# Mutations in a nanobody against HypA

The starting design is a 121-residue nanobody, modelled with its three CDRs against helices and an adjoining loop of the hydrogenase maturation factor HypA from Desulfovibrionaceae.

Target sequence: MHEISLMSDIMRIATEELVRHGGRRLTLVRVRYGVLNQIVPDAMRMAFDAFIAGTPHEGAALELKEEPLRLRCRGCGKEREAASREEMFRPCPSCGKFAGFECRAGDGIFLDHLEAE

Starting nanobody: QVQLVETGGGSVQAGDSLTLSCAASERISSFVNIGWYRQVPGKEREPVAALTVLIDVKNYADSVEGRFTISRDNAKNTMYLRMSSLKPEDTAVYYCAAVSLSPARGMQRYWGQGTQVTVSS

Predicted complex (target, then binder):
Amino acid sequence: MHEISLMSDIMRIATEELVRHGGRRLTLVRVRYGVLNQIVPDAMRMAFDAFIAGTPHEGAALELKEEPLRLRCRGCGKEREAASREEMFRPCPSCGKFAGFECRAGDGIFLDHLEAE
Amino acid sequence: QVQLVETGGGSVQAGDSLTLSCAASERISSFVNIGWYRQVPGKEREPVAALTVLIDVKNYADSVEGRFTISRDNAKNTMYLRMSSLKPEDTAVYYCAAVSLSPARGMQRYWGQGTQVTVSS
Repeated sequence: MHEISLMSDIMRIATEELVRHGGRRLTLVRVRYGVLNQIVPDAMRMAFDAFIAGTPHEGAALELKEEPLRLRCRGCGKEREAASREEMFRPCPSCGKFAGFECRAGDGIFLDHLEAE
Repeated sequence: QVQLVETGGGSVQAGDSLTLSCAASERISSFVNIGWYRQVPGKEREPVAALTVLIDVKNYADSVEGRFTISRDNAKNTMYLRMSSLKPEDTAVYYCAAVSLSPARGMQRYWGQGTQVTVSS
């Protein structure tokens, strides 16, 4: 399952950070992810619950924060938010050119924040 | 149906060491978490040690930190709890546990039948 692999990467980072800060129990994990990753939130929550079951972290909250896609036209340099990947295959709405787009944000998955005791 | 079978329990003296084993009917790598719980009569079952299998991270209850070690042998489908410097308050029935996750069935939790550990002063 795609979300199990992603959550595995997130939880590895979270537990490394927990040790670094001397904490013993996570209470909150916030994941920031881009719309391009096509994350299923319920699957991410199920994966999180499975990773913390039977551990001291059981009961920790998971917050999921979706980032919009931000594109910069390679022709004119204008940046904008895009709702979907499909907008990358259209002419630039500002200059009209089919010069392509640089993705400035909305294509990553990150551990954004954690809280621990 | 996943089956977990604990062995290695018994009676020992305070300060002794004891190793519990838990044989699984499936590969350890098929679980997200494996761990050990214990229960004293009249109290709720409490977590003792856990291993998050995919990232190889171990967690321990404060009361056993530094004295107990969870480990696994994937080739034998077996997990272990090595207990050292045992104290009378470690007396309990010890249970191994495992958690699996699949798209079809969601999260499933499995338990062994338990093994008694008794520590005399």

Numbering is sequential along each chain, not by an antibody scheme, and residues are the nanobody's unless marked as HypA's. In CDR1, V32 rests on HypA A50 and F51, and N33 hydrogen-bonds to the nearby target backbone. CDR2 spans HypA's first helix, F51 and the following loop, while CDR3 covers HypA M1, I4 and the helix around M46. Framework residues D62 and E65 form salt bridges with HypA R24.

All structures and binding changes here are computed for each variant, not measured. Each design is built on the best so far, called the template.

Design 1. L54P replaces a CDR2 leucine that lies against HypA F51. Per the model, it probably lowers affinity. No reliable pose emerges, so contacts cannot explain the drop.

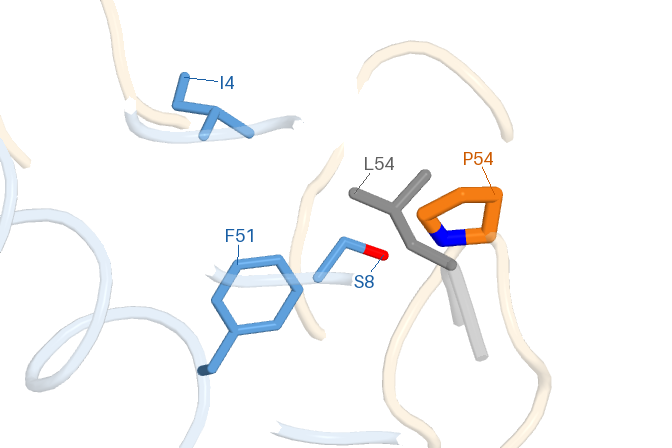
L54P beside HypA I4, S8 and F51, with the old side chain gray, the new one orange and target residues blue. Dashes in these pictures mark polar contacts in a single prediction; only those that persist from model to model count as bonds in the text.

Design 2. I34L/L54E/V57T changes the same leucine, along with I34, which has no stable contact, and V57, which grazes HypA T15. This sequence is predicted to bind far more loosely. Its placement is uncertain. A charge beside the ring of HypA F51 could be costly, but that mutation is not tested alone.

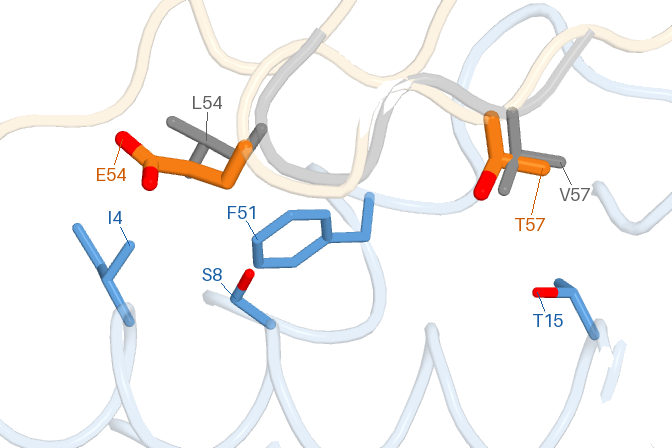
L54E and V57T with HypA I4, S8, T15 and F51.

Design 3. T52L swaps a CDR2 threonine touching HypA F51 for a larger, nonpolar residue. Against the template, the variant ranks about equally for predicted binding and is not kept. Leucine meets the same ring, apparently gaining little from its extra bulk.

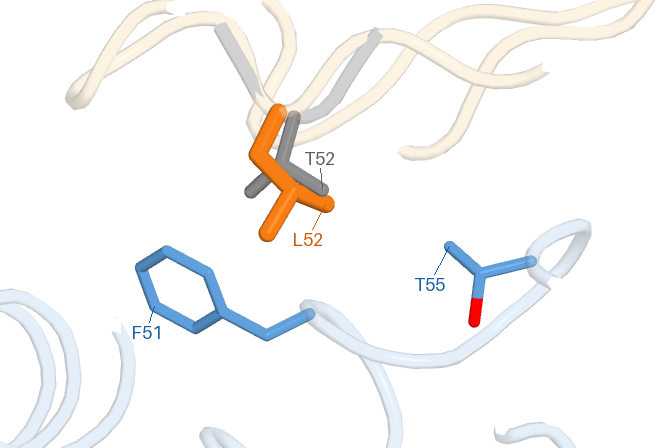
T52L with HypA F51 and T55.

Design 4. N33F replaces the asparagine that hydrogen-bonds to the backbone of HypA A50 and A53. It is expected to weaken the complex greatly. The model finds no dependable pose. Phenylalanine's side chain cannot make those bonds and may be too bulky so close to the target backbone.

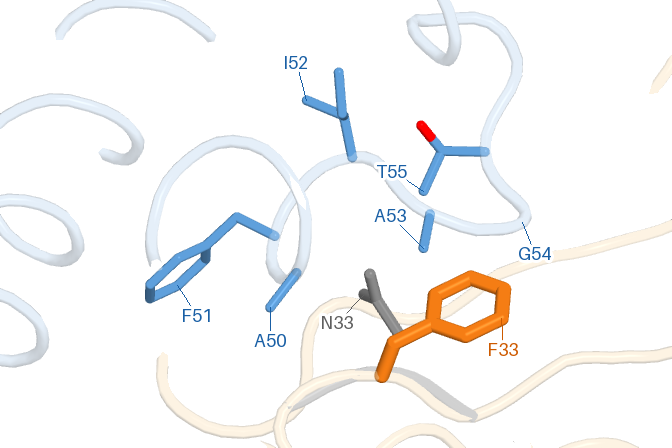
N33F laid onto the template's pose, with HypA A50 through T55.

Design 5. A50N/L54P alters the CDR2 alanine touching HypA T55 and the leucine on HypA F51. With both introduced, the prediction is impaired binding. As with L54P alone, the pose is unresolved, and the part played by A50N is unclear.

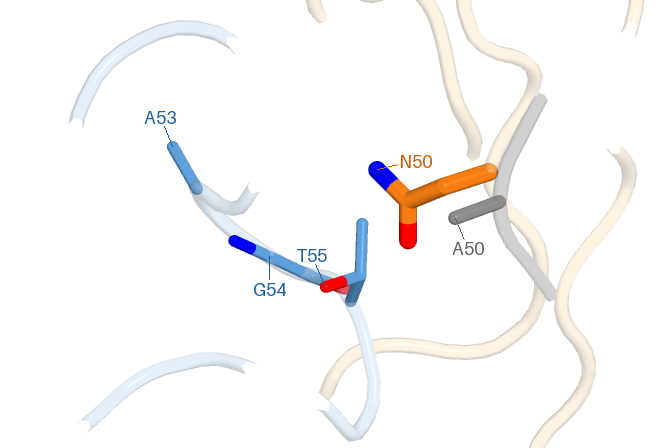
Nanobody mutation A50N with HypA A53, G54 and T55.

Design 6. L54V/V57H shortens the leucine on HypA F51 and enlarges the valine at the edge of HypA T15. The model suggests much lower affinity. With no trustworthy pose, a poorer fit at 54 cannot be told apart from crowding at 57.

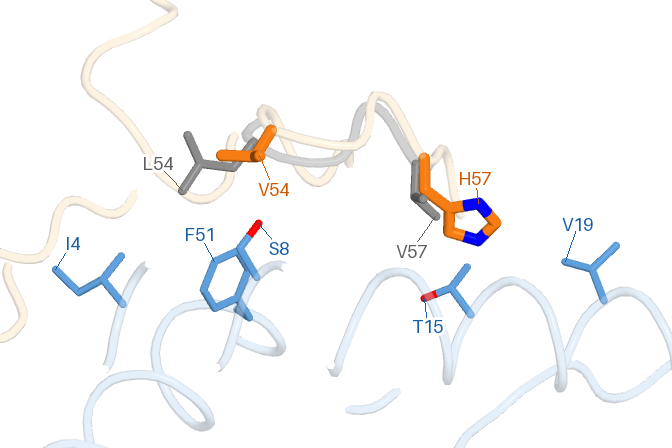
L54V and V57H with HypA I4, S8, T15, V19 and F51.

Design 7. V99I/S102D changes two CDR3 residues: V99 sits on HypA A50, and S102 has no lasting contact. This sequence is predicted to bind more tightly and becomes the template. I99 stays on HypA A50, and D102 has no steady partner. T52 gains a hydrogen bond to the backbone of HypA F51, while nanobody A50 leaves HypA T55 and R109 loses its salt bridge to HypA E58. Isoleucine may fill the space over the target's small alanine better, though either mutation could be responsible.

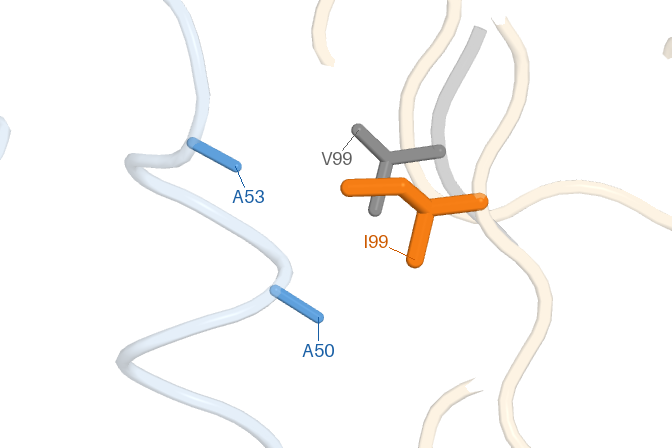
V99I with HypA A50 and A53.

Design 8. L54P replaces the leucine on HypA F51, now in the template carrying V99I/S102D. The variant ranks higher for predicted binding and is carried forward. P54 keeps the contact with HypA F51 and makes a backbone hydrogen bond to HypA R12, and I55 now reaches HypA F51 too. Since the same mutation loses ground in design 1, proline's rigidity may help only once the CDR3 changes have adjusted the fit.

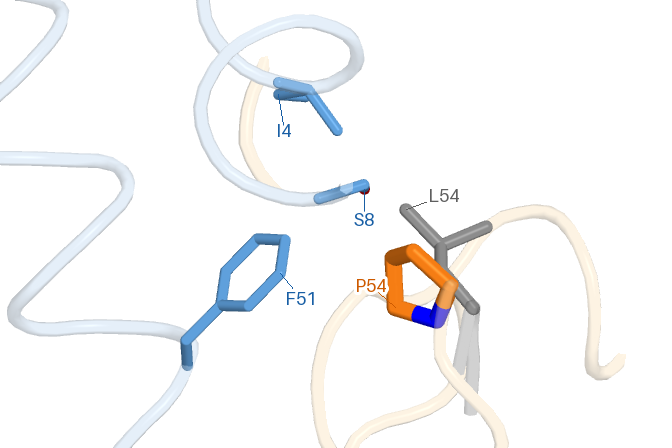
L54P with HypA I4, S8 and F51.

Design 9. V32P/A50L/P103L alters all three CDRs. V32 touches HypA I4 and A50, nanobody A50 touches HypA G54, and P103 touches HypA M1. The set is expected to weaken the complex severely. No clear pose results. Adding one proline and removing another may reshape the loops, or the leucine at 50 may crowd the target.

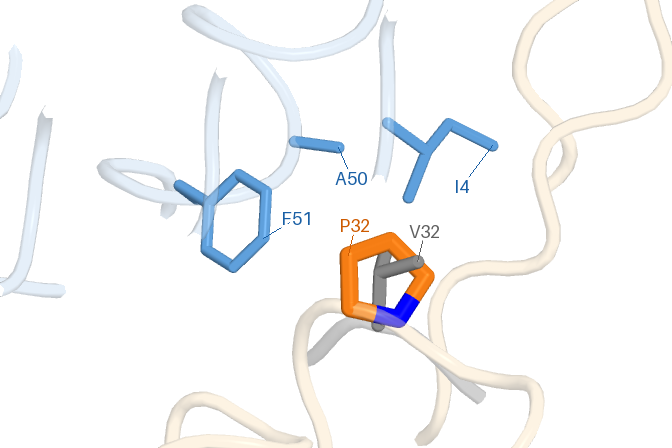
V32P with HypA I4, A50 and F51.

Design 10. T52L replaces a threonine that now both touches HypA F51 and bonds to its backbone. The computed verdict is essentially no change in binding, and the template stays. L52 keeps the packing without the bond, and Y37 gains contact with HypA G54. V32 loses HypA A50, I55 loses HypA F51, and P54 loses its bond to HypA R12. Added nonpolar contact may offset these losses.

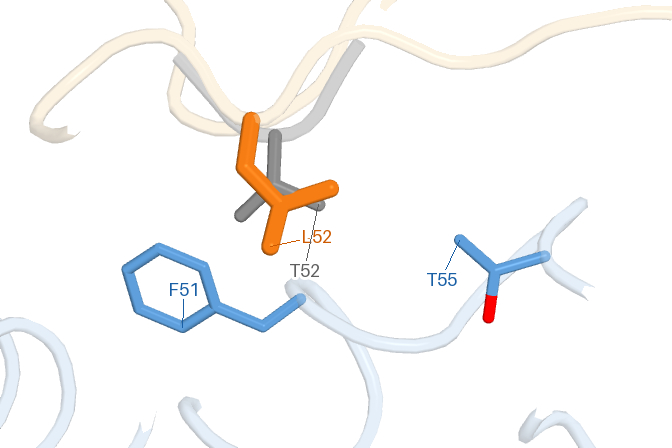
T52L beside HypA F51 and T55.

Design 11. I55F/N59R/D102N changes I55, which nestles against HypA S8, M11, R12 and F51; N59, on HypA T55 and P56; and D102, which brushes HypA M1. Per the model, affinity probably falls sharply. The binder cannot be placed reliably. Larger residues at 55 and 59 may not fit, but no single cause is isolated.

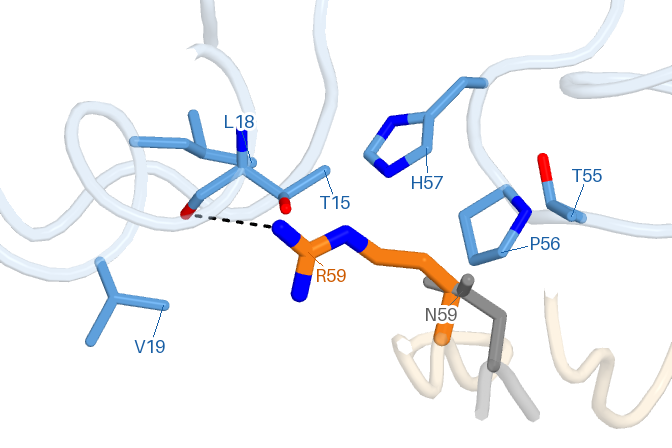
N59R with HypA T15, L18, V19, T55, P56 and H57.

Design 12. P54I/L101K/R109L replaces the proline at HypA R12 and F51, the leucine on HypA M1, I4, M46 and A47, and an arginine skimming HypA A53. This sequence is predicted to bind far more loosely. The pose changes: I54 and K101 have no stable contacts, and L109 lies on HypA R85 and F89. A lysine charge plausibly suits the original hydrophobic patch poorly, though the other mutations may contribute.

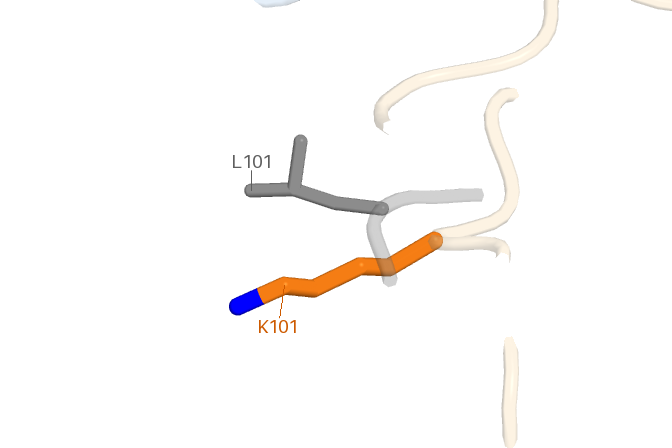
L101K with the template laid onto the variant's pose and no target residue near enough to draw.

Design 13. A50N puts an amide in place of the nanobody methyl group resting on HypA G54. Compared with the template, the variant ranks far lower for predicted binding. N50 touches HypA T55, V32 loses HypA A50, and the hydrogen bonds from T52 and P54 disappear. In this setting, the larger side chain seems to nudge the interface out of register.

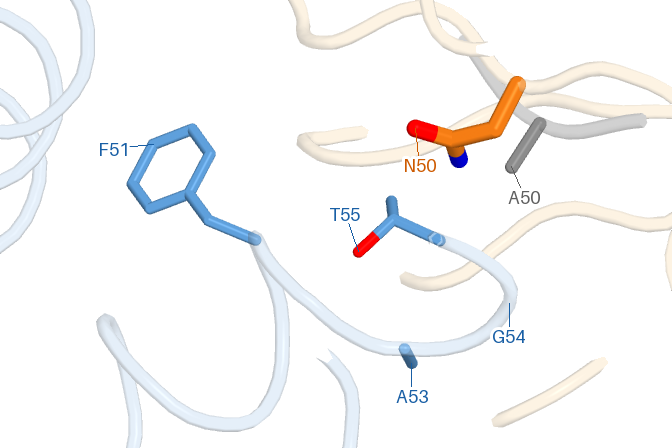
Nanobody mutation A50N with HypA F51, A53, G54 and T55.

Design 14. N33H/L101Y/G106L enlarges the asparagine bonded to HypA's backbone, the leucine on the patch around HypA I4, and a glycine just reaching HypA M46. A much weaker complex is expected. There is no credible pose, but lost hydrogen bonds and crowding are both plausible causes.

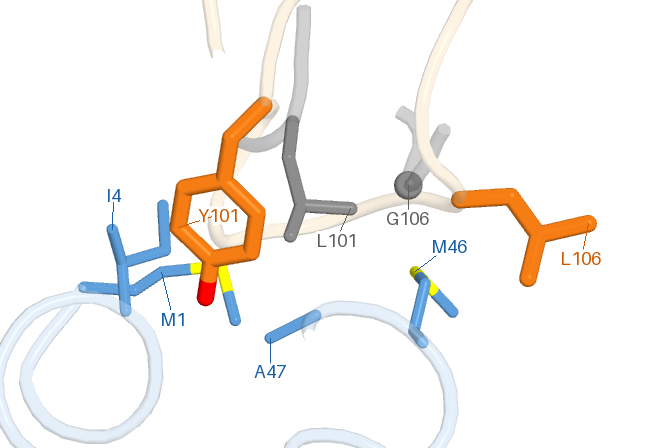
L101Y and G106L laid onto the template's pose, with HypA M1, I4, M46 and A47.

Design 15. A50N/N59T changes the alanine on HypA G54 and the asparagine on HypA T55 and P56. With both introduced, predicted binding is about unchanged, and neither is kept. N50 bonds to the backbone of HypA A53 and touches HypA G54 and T55, while T59 retains the old contacts. Y37 gains HypA G54, and M107 loses HypA M46. Set beside design 13, N59T offsets the cost of A50N, perhaps because the shorter threonine leaves more room.

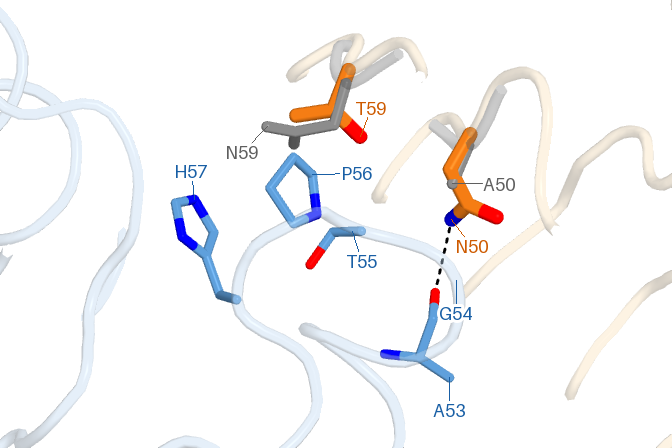
A50N and N59T with HypA A53 through H57.

Design 16. N33K/I55V/D102K replaces the asparagine bonded to HypA A50 and A53, trims the isoleucine on HypA's first helix, and reverses a charge near HypA M1. The model points to a large loss of affinity. The pose is undetermined. Losing the N33 bonds would fit designs 4 and 14, although the other mutations may add to the effect.

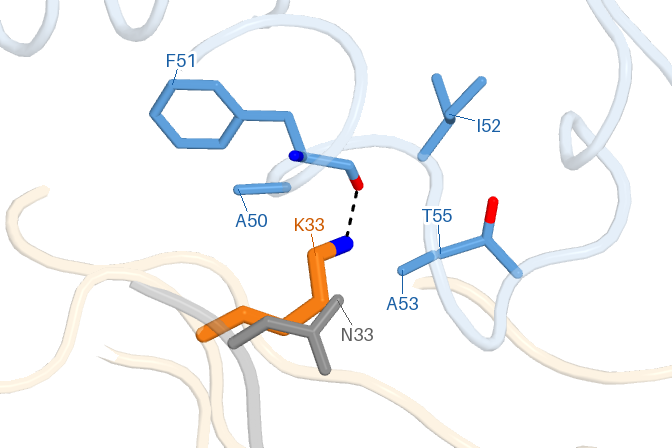
N33K with HypA A50, F51, I52, A53 and T55.

Design 17. N59T/M107L changes the asparagine on HypA T55 and P56 and the methionine lying across HypA M46, D49 and A50. This sequence is predicted to bind much more loosely. No firm pose is found. N59T is tolerated in design 15, so suspicion falls on M107L: branched leucine may not follow the helix surface as flexible methionine does.

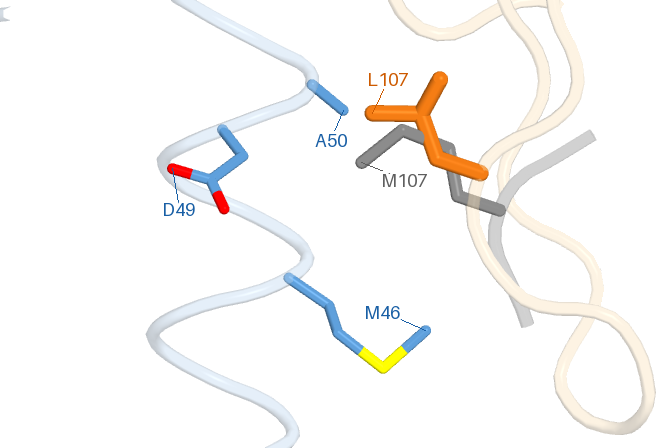
M107L with HypA M46, D49 and A50.

Design 18. T52L/N59T/L101V changes the threonine at HypA F51, the asparagine on HypA T55 and P56, and the leucine on HypA M1, I4, M46 and A47. The variant ranks higher for predicted binding and becomes the template. L52 and T59 keep their packing partners, and V101 keeps all but HypA A47. Y37 gains HypA G54, while the hydrogen bonds from 52 and 54 are lost. The nonpolar surfaces may sit together more closely, but the contacts do not clearly explain the gain or single out a mutation.

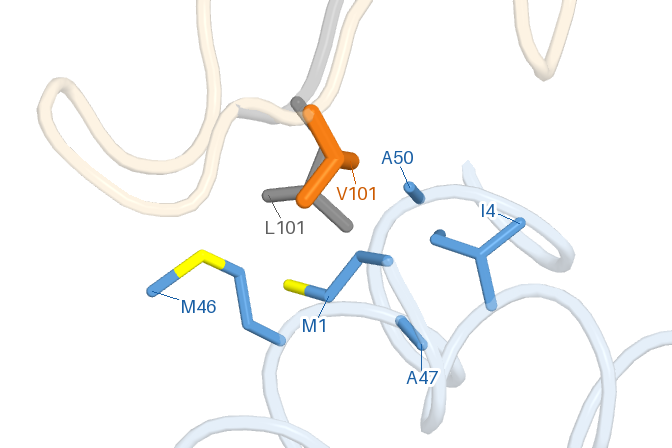
L101V with HypA M1, I4, M46, A47 and A50.

Design 19. I99E/V101I puts an acid at the position touching HypA A50 and enlarges the valine on HypA M1, I4 and M46. The pair is expected to weaken the complex greatly. No reliable pose remains. Burying glutamate against alanine is the likelier problem, though V101I is not tested separately.

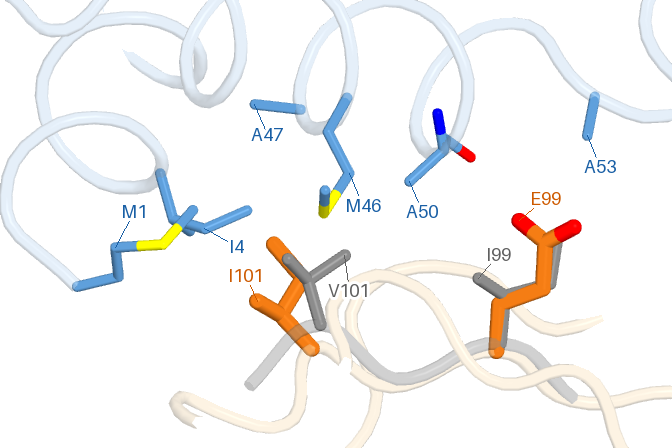
I99E and V101I laid onto the template's pose, with HypA M1, I4, M46, A47, A50 and A53.

The best overall is design 18, which carries T52L/L54P/N59T/V99I/L101V/S102D. It has a confidently modelled interface and is predicted to bind far better than the starting design.

Final nanobody: QVQLVETGGGSVQAGDSLTLSCAASERISSFVNIGWYRQVPGKEREPVAALLVPIDVKTYADSVEGRFTISRDNAKNTMYLRMSSLKPEDTAVYYCAAISVDPARGMQRYWGQGTQVTVSS

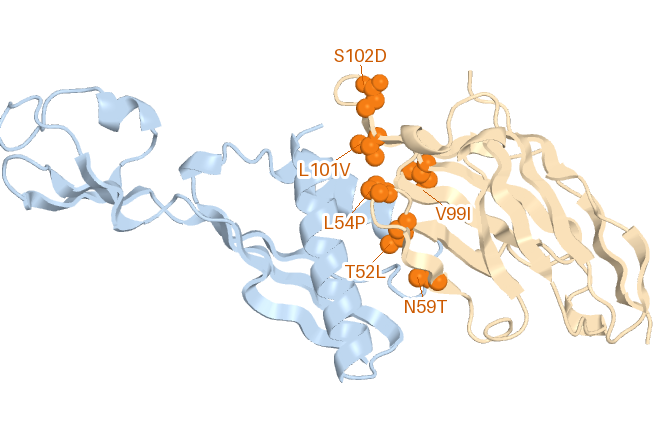
The final complex, with HypA pale blue, the nanobody pale orange and side chains that differ from the start as orange spheres.

The predictions favor a closely fitted, mostly nonpolar surface around an asparagine at 33, which hydrogen-bonds to the backbone of HypA A50, F51 and A53. V32, L52, P54 and I55 surround HypA F51, with I55 also covering the first helix. Threonine serves about as well as leucine at 52, and proline at 54 is favored only with V99I/S102D present. In CDR3, the preferred residues are modest aliphatic ones at 99 and 101, facing HypA A50 and its M1, I4 and M46 patch, and probably methionine at 107. Alanine at 50 and threonine at 59 suit the target's loop, while acidic D62 and E65 pair with HypA R24.

The predictions disfavor replacing N33, or placing asparagine at 50 without threonine at 59. Designs with a charge at 54, 99 or 101, or an aromatic ring at 55 or 101, also fare poorly in the model, though these changes appear only alongside other mutations.